# Substitutions in a minibinder against a HutD-family protein

The surface considered here is a stretch of β-strands and neighbouring loops on a HutD-family protein from Nocardiaceae, with a mixture of small, aromatic, aliphatic and charged residues. The binder is a 66-residue miniprotein. All structures and binding effects below come from computation rather than measurement.

Target sequence: MAAQVIRPGDRRRVPWRNGAGTTEEVATGPEGPAGRPLWRISVADLGSAPSEFSAFPGTDRIFTVIGEHGVDLDSGHGSRSLDPWHPYPFAGEDAPHCVPRGATRAFNVMTERGAATAAVGYFTLDTAFDTAADGVTALYVRSGSVQAGTERVAPGDCVLIRGQAVTLRASSATGLLVRIEPTSSL

Starting binder sequence: MKKRLKIDNPDFSGYIFGGSSELDIEEVKEYVKEELGEEELKKFEKILEDPELKKKYDELRALFFR

Backbone model:
């Protein structure tokens, strides 16, 4: 199947070590030399309490609030105010302190630096869009309904597309569009 | 030309057109005018005129349509 829908009920849920939230694993790439996936997509329940993000040296992260409330991130170099649906890239070496402005959730894309790169954009789809045939495309739907090939992708679903191009169709849908590509010919 | 995606990132907001590695810009302008209207045509023309926006458009197009 070129398009694989990952619904909220199908995701493995892992509590954080500090008990401040949970993470649902949406998808992972192949394992790399560091013994972890070359890329990872996840959804985190941040709750409303302040928490510390873990450091993941050697990775790049793109963090997007997808819940109702934004967050403030503080890495020791100043605070950043993040509103929902605005992707924010940061280095995995940064272990920011996170203060939600209310109970919220986040969509995370993490890649192994030097092995894979990612981009995340907030999309609006009102007709059709053909995905690339190579690399990995993911779509997280905020509003509307997206037809990905023969699969229906509803709000809260994520669809993972690889191996071949897929036509995405919608009359009015929004969400996050993710591209992940290998950075080397290893 | 129904292969389009509207992206709204911190550094760029606008439609990105794909489905072919070789786009005829005048054909795209005609399509935008007919299907999306004059206001969207003005936005697209502004992207083409501004070197910074054009660079971002080309980078995003290559990333999302390749």
């Amino acid at each position: 199947m070129a398009a694989q829908v990952i619904r909220p009920g199908d995701r493995r849920r892992v509590p954080w070590r500090n008990g401040a939230g949970t993470t649902e694993e949406v998808a992972t790439g192949p394992e790399g030399p560091a013994g972890r996936p070359l890329w990872r997509i996840s959804v985190a329940d941040l709750g409303s309490a302040p928490s510390e993000f873990s450091a993941f040296p050697g990775t790049d992260r793109i963090f997007t609030v997808i819940g109702e409330h934004g967050v403030d991130l503080d890495s020791g170099h100043g605070s950043r105010s993040l509103d929902p649906w605005h992707p924010y890239p940061f280095a995995g070496e940064d272990a920011p302190h996170c203060v939600p402005r209310g109970a919220t959730r986040a969509f995370n894309v993490m890649t192994e630096r030097g092995a894979a790169t990612a981009a995340v954009g907030y999309f609006t789809l009102d007709t059709a869009f053909d995905t690339a045939a190579d690399g990995v495309t993911a779509l997280y739907v905020r509003s509307g309904s997206v037809q990905a090939g023969t699969e229906r992708v509803a709000p809260g679903d994520c669809v993972l597309i690889r191996g071949q191009a897929v036509t995405l169709r919608a009359s009015s849908a929004t969400g996050l569009l993710v591209r992940i590509e290998p950075t080397s010919s290893l | 030309m129904k292969k389009r995606l509207k992206i709204d990132n911190p550094d760029f907001s606008g439609y990105i057109f794909g489905g072919s590695s070789e786009l005829d810009i005048e054909e795209v302008k005609e399509y935008v005018k007919e299907e999306l209207g004059e206001e969207e045509l003005k936005k697209f023309e502004k992207i083409l005129e501004d070197p910074e926006l054009k660079k971002k458009y080309d980078e995003l197009r290559a990333l999302f349509f390749r």

Each step modifies the best design so far and is compared with it. Substitutions always refer to the binder.

## Step 1: K6F, D8R and P10F

All three positions lie in the binder's first strand. The starting design cannot be placed reliably on the target, so their original contacts are unknown. Swapping in K6F, D8R and P10F is predicted to make a stronger binder, and all are kept.

F6 and R8 form backbone hydrogen bonds with target T124 and Y122, respectively, while F10 rests against target H86 and P87. The new side chains probably favor strand pairing, especially as proline lacks a backbone NH, but this step cannot separate their contributions.

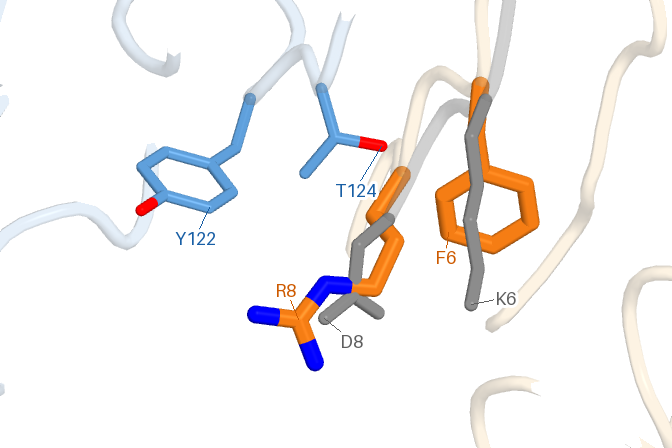
K6F and D8R near target Y122 and T124, with old side chains in gray, new ones in orange and target residues in blue. Throughout, dashed lines are the polar contacts of just the one model drawn; a bond that most other predictions lack is treated as absent in the text.

## Step 2: N9Y

Binder N9, in the first strand, only grazes target V120. Swap in N9Y and predicted binding ends up about level with the best design so far, so N9 stays.

Tyrosine also just brushes V120, suggesting that its ring adds little. Binder L5 and D11 lose contact with target L177 and P89, respectively.

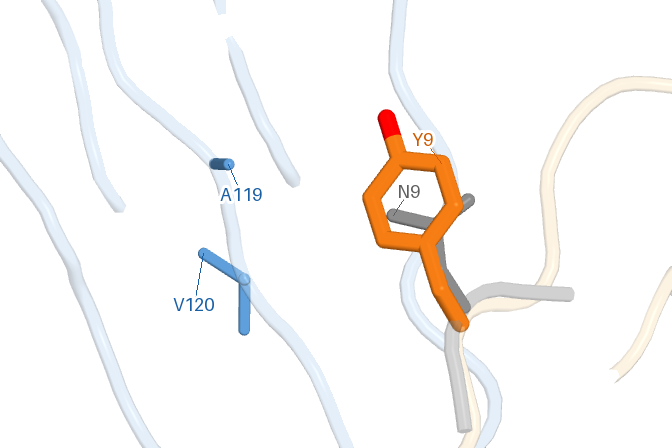
N9Y beside target A119 and V120.

## Step 3: G19D

Binder G19, in the second strand, has no stable target contact. Once G19D is introduced, the modelled interaction weakens, and the substitution is dropped.

Aspartate makes no stable contact either, but binder K2 loses its hydrogen bond to target T127, and L5 leaves target L177. The cost may be indirect, since glycine permits backbone shapes that other residues resist.

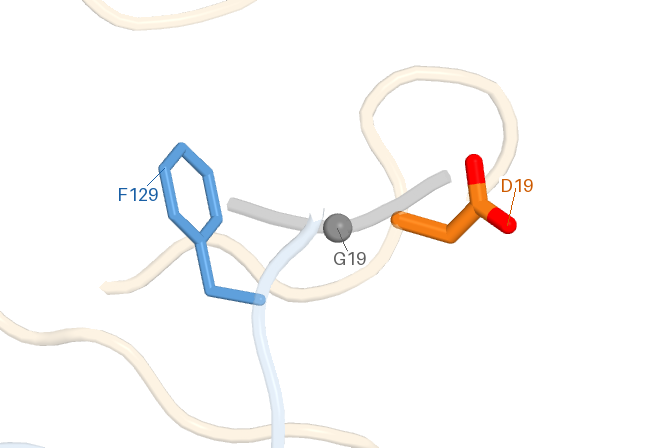
G19D with target F129.

## Step 4: K2H, R4Y and A62Y

Binder K2, in the opening loop, hydrogen-bonds through its backbone to target T127. First-strand R4 does likewise and pairs with target D126 and A128, while third-helix A62 has no stable contact. Here K2H, R4Y and A62Y lower predicted binding and are discarded.

The binder can no longer be placed with confidence. Disturbed pairing at the start of the strand is plausible, but no single substitution can be blamed.

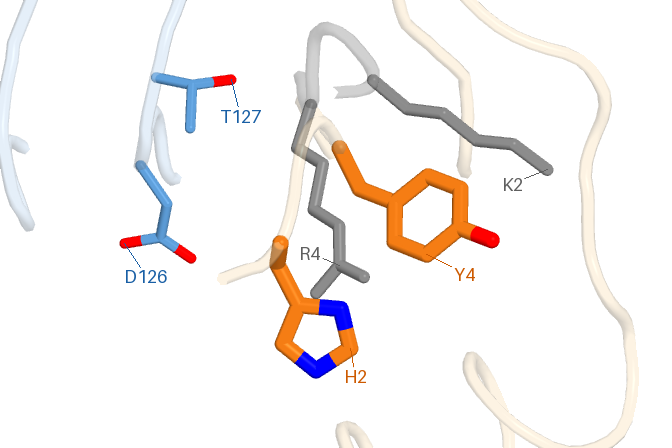
R4Y and K2H near target D126 and T127.

## Step 5: L36Y and L63M

Binder L36, in the first helix, has no lasting target contact. L63, in the third helix, lies against target A119 and E181, and its backbone hydrogen-bonds to R179. The binder carrying L36Y and L63M is predicted to outperform the best design so far, and both are carried forward.

M63 keeps those contacts and adds target T117 and A118, while Y36 stays off the interface. Binder L5 loses target L177, and R66 loses a salt bridge to target D134. Flexible methionine may fit this patch better, although its effect is not isolated.

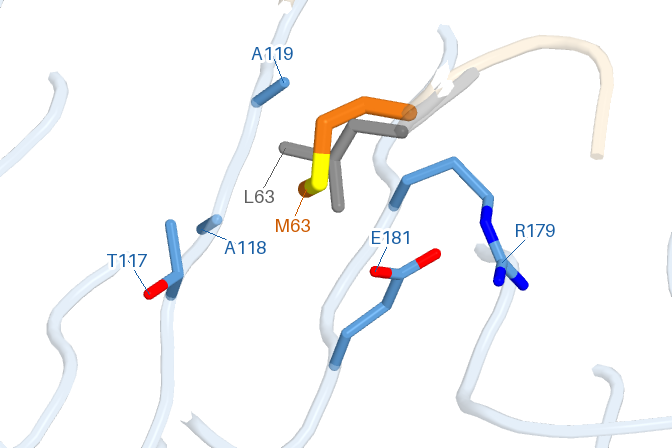
L63M among target T117, A118, A119, R179 and E181.

## Step 6: I7W, N9F and F64I

In the first strand, I7 contacts target G121 and L177, and N9 hydrogen-bonds to the backbone of target V120. Third-helix F64 covers target A119, V120, L177 and R179. With I7W, N9F and F64I, the predicted hold on the target is far looser, and none is kept.

No reliable placement remains. Crowding by tryptophan, loss of the asparagine hydrogen bond and removal of the F64 ring could each contribute.

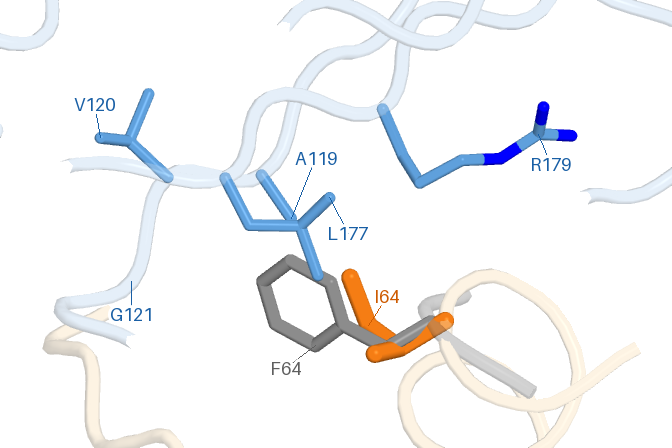
F64I with target A119, V120, G121, L177 and R179.

## Step 7: K3R

Binder K3, in the opening loop, touches target A128 and forms a salt bridge with D130. Swapping in K3R is expected to leave a weaker binder, so lysine stays.

Arginine keeps the salt bridge but not the A128 contact, and binder M63 loses target T117. Charge alone seems insufficient; lysine's slimmer tip may fit better.

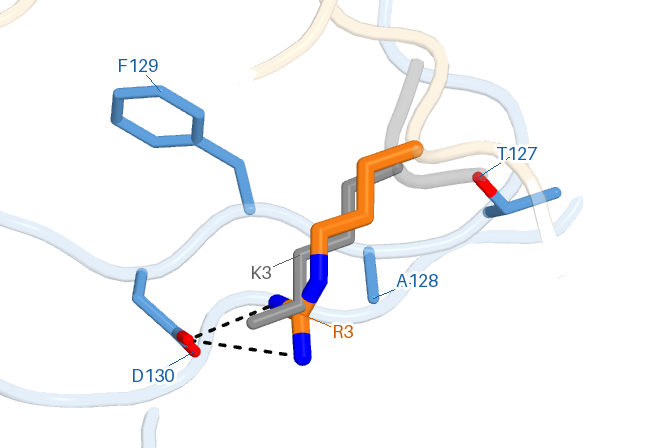
K3R beside target T127, A128, F129 and D130.

## Step 8: I7M and F10V

In the first strand, I7 sits against target G121 and L177, and F10 against target H86 and P87. Swap in I7M and F10V and the binder ends up much weaker in the prediction, so both are rejected.

Both new residues keep those partners, and M7 adds target F123. The contacts do not explain the large loss.

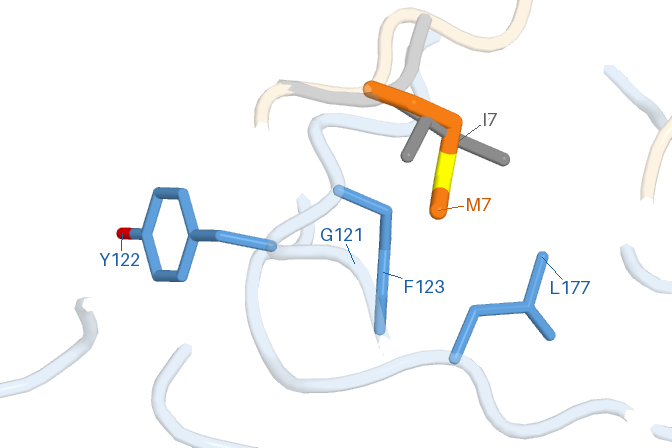
I7M near target G121, Y122, F123 and L177.

## Step 9: F10P

This substitution restores the original proline where binder F10 meets target H86 and P87. Once F10P is introduced, the computed interaction weakens, and F10 is retained.

Proline touches the same residues, while binder M1 gains target T127 and M63 loses target T117. Proline's smaller surface or constrained backbone may be responsible, suggesting that P10F contributes to the gain in step 1.

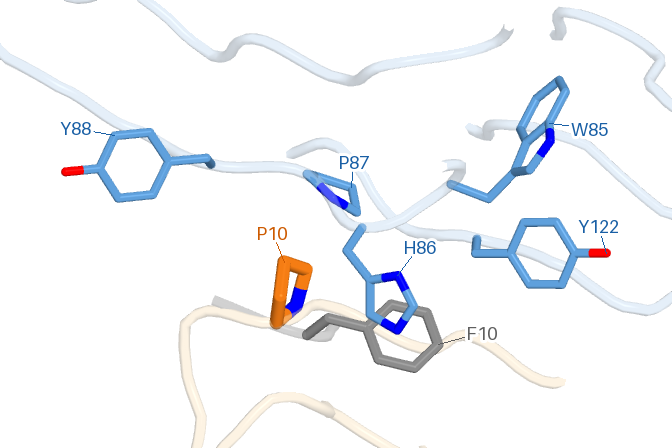
F10P with target W85, H86, P87, Y88 and Y122.

## Step 10: I7L, R8L and F65L

Binder I7 touches target G121 and L177, R8 pairs with target Y122, and F65, in the closing loop, leans on target F129. Here I7L, R8L and F65L sharply lower predicted binding and are dropped.

L7 exchanges target G121 for F123, while L8 and L65 preserve the earlier contacts. Isoleucine's β-branched shape may suit the strand better, but the three effects cannot be separated.

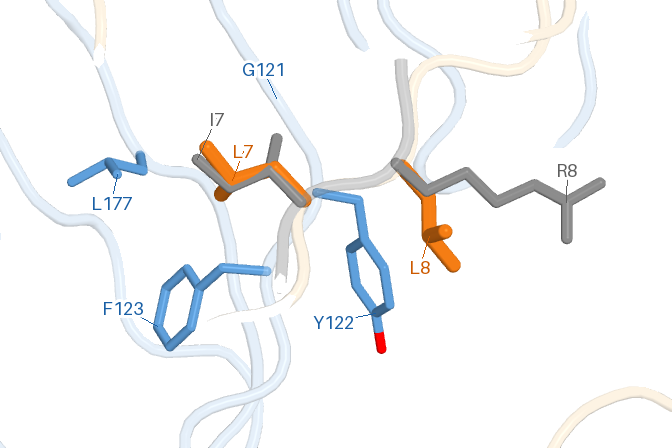
I7L and R8L beside target G121, Y122, F123 and L177.

## Step 11: R4P, D11E and Y36F

First-strand R4 forms backbone hydrogen bonds with target D126 and T127 and a salt bridge with D126. Further along, D11 touches target P89, while first-helix Y36 has no stable contact. The binder carrying R4P, D11E and Y36F is predicted to underperform the best design so far and is set aside.

P4 only skims target T124 through A128, E11 loses P89, and F36 stays off the interface, although binder K2 now rests on target T127. Proline is a likely contributor because it supplies neither a backbone NH nor a charge.

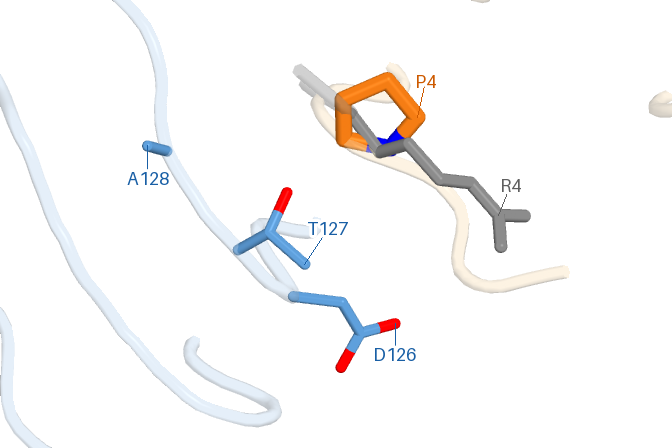
R4P near target D126, T127 and A128.

## Step 12: F10H

Binder F10 lies on the target loop at H86 and P87. With F10H, the modelled hold is looser, so phenylalanine stays.

Histidine contacts target P87 and P89 instead. Binder D11 loses P89, and R8 gains a hydrogen bond to target H86. Together with the proline result, this suggests a preference for a large nonpolar ring.

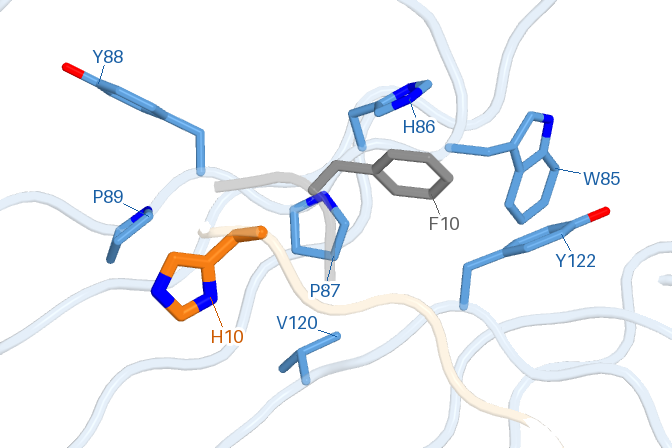
F10H with target residues including H86, P87 and P89.

## Step 13: G18F

Binder G18, in the second strand, makes no persistent target contact. Swapping in G18F is predicted to yield a stronger binder, and it is kept.

F18 does not engage the target either. However, binder R4 gains a backbone hydrogen bond to target D126, L5 contacts target L177 and I7 reaches target F123, while F64 loses target R179. Phenylalanine may stabilize the binder's sheet and thereby position the first strand.

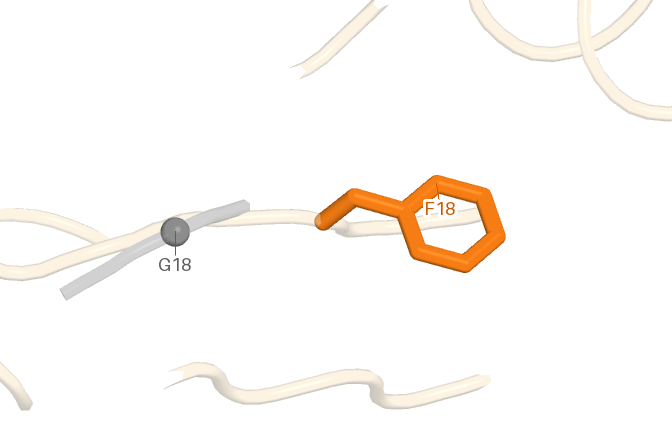
G18F, with the old binder laid onto the new pose and no target residue close enough to draw.

## Step 14: R8L

Binder R8 pairs with and rests against target Y122, and hydrogen-bonds to target H86 and the backbone of W85. Swap in R8L and the binder is expected to end up weaker, so arginine stays.

Leucine only brushes target G121 and Y122. Binder R4 loses its backbone bonds to target D126 and L5 leaves target L177, although F64 regains target R179. Arginine's long polar side chain probably helps seat the strand.

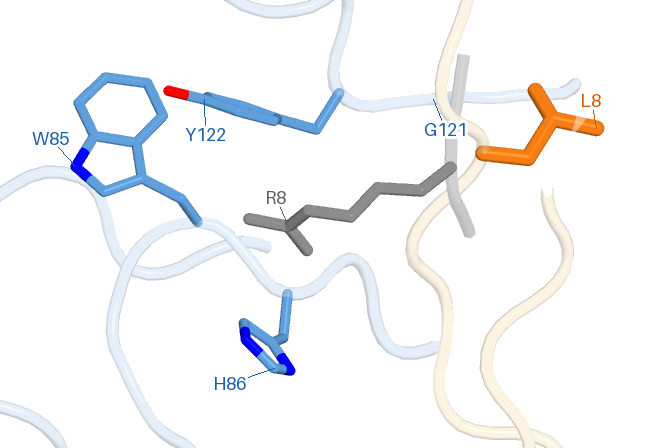
R8L near target W85, H86, G121 and Y122.

## Step 15: E59K

Binder E59, in the third helix, has no stable target contact. Once E59K is introduced, the predicted interaction strengthens, and the substitution is carried forward.

K59 also stays off the interface. Binder M1 and K2 gain contacts with target T127, and K3 with target A128. Meanwhile, R4 and F12 lose backbone hydrogen bonds to target D126 and R80, respectively, and S21 leaves target F129. These mixed shifts offer no clear explanation; longer-range electrostatics may contribute.

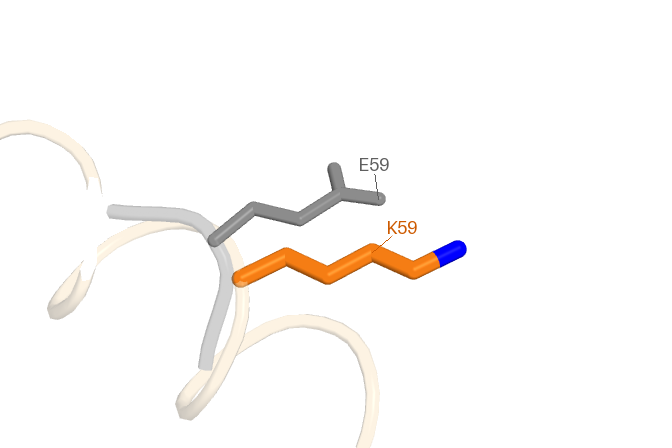
E59K, with no target residue close enough to draw.

## Step 16: R8Q

Binder R8 pairs with and lies against target Y122, and hydrogen-bonds to the backbone of target W85. Here R8Q greatly lowers predicted binding and is rejected.

Glutamine scarcely reaches target G121 and Y122. Binder K3, L5 and S20 lose packing contacts, while S21 and M63 gain some. As leucine also falls short, arginine's reach and charge probably matter more than polarity alone.

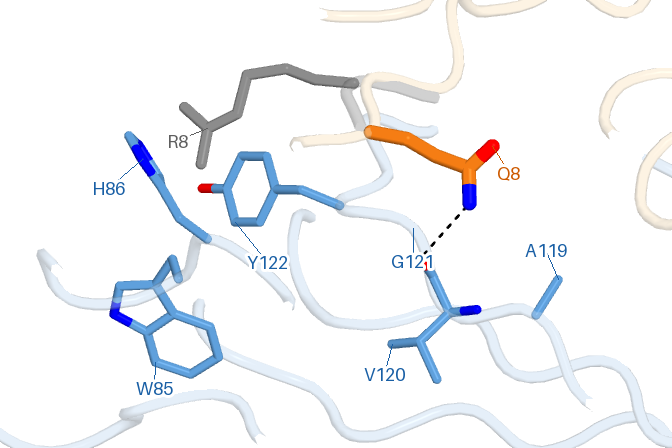
R8Q with target residues including W85, H86, G121 and Y122.

## The resulting design: K6F, D8R, P10F, G18F, L36Y, E59K and L63M

The best design overall comes from step 15. It has a confidently modelled interface and is predicted to bind far better than the start.

Final binder sequence: MKKRLFIRNFDFSGYIFFGSSELDIEEVKEYVKEEYGEEELKKFEKILEDPELKKKYDKLRAMFFR

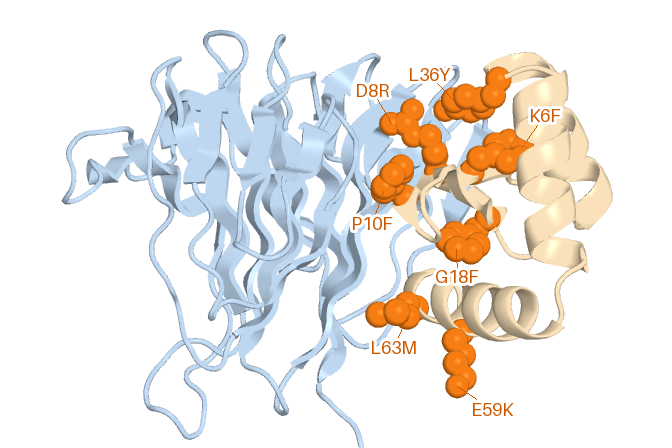
The final complex, with the target in pale blue, the binder in pale orange and side chains that differ from the start as orange spheres.

## What the target favors

The predictions favor a binder strand whose positions 4, 6 and 8 pair with the target backbone from Y122 to A128. Single substitutions support arginine at 8, reaching target W85; phenylalanine at 10, against target H86; and lysine at 3, beside target D130.

Nonpolar binder residues L5, I7, M63, F64 and F65 cover the target patch around A119, F123, F129 and L177. The case for R4, I7, M63, F64 and F65 rests on combined substitutions and is less certain. Away from the interface, the predictions favor phenylalanine at 18 and lysine at 59.

They disfavor proline in the pairing strand, leucine or glutamine at 8, histidine at 10, arginine at 3 and aspartate at 19. Every combination that replaces I7 is predicted to bind much more weakly.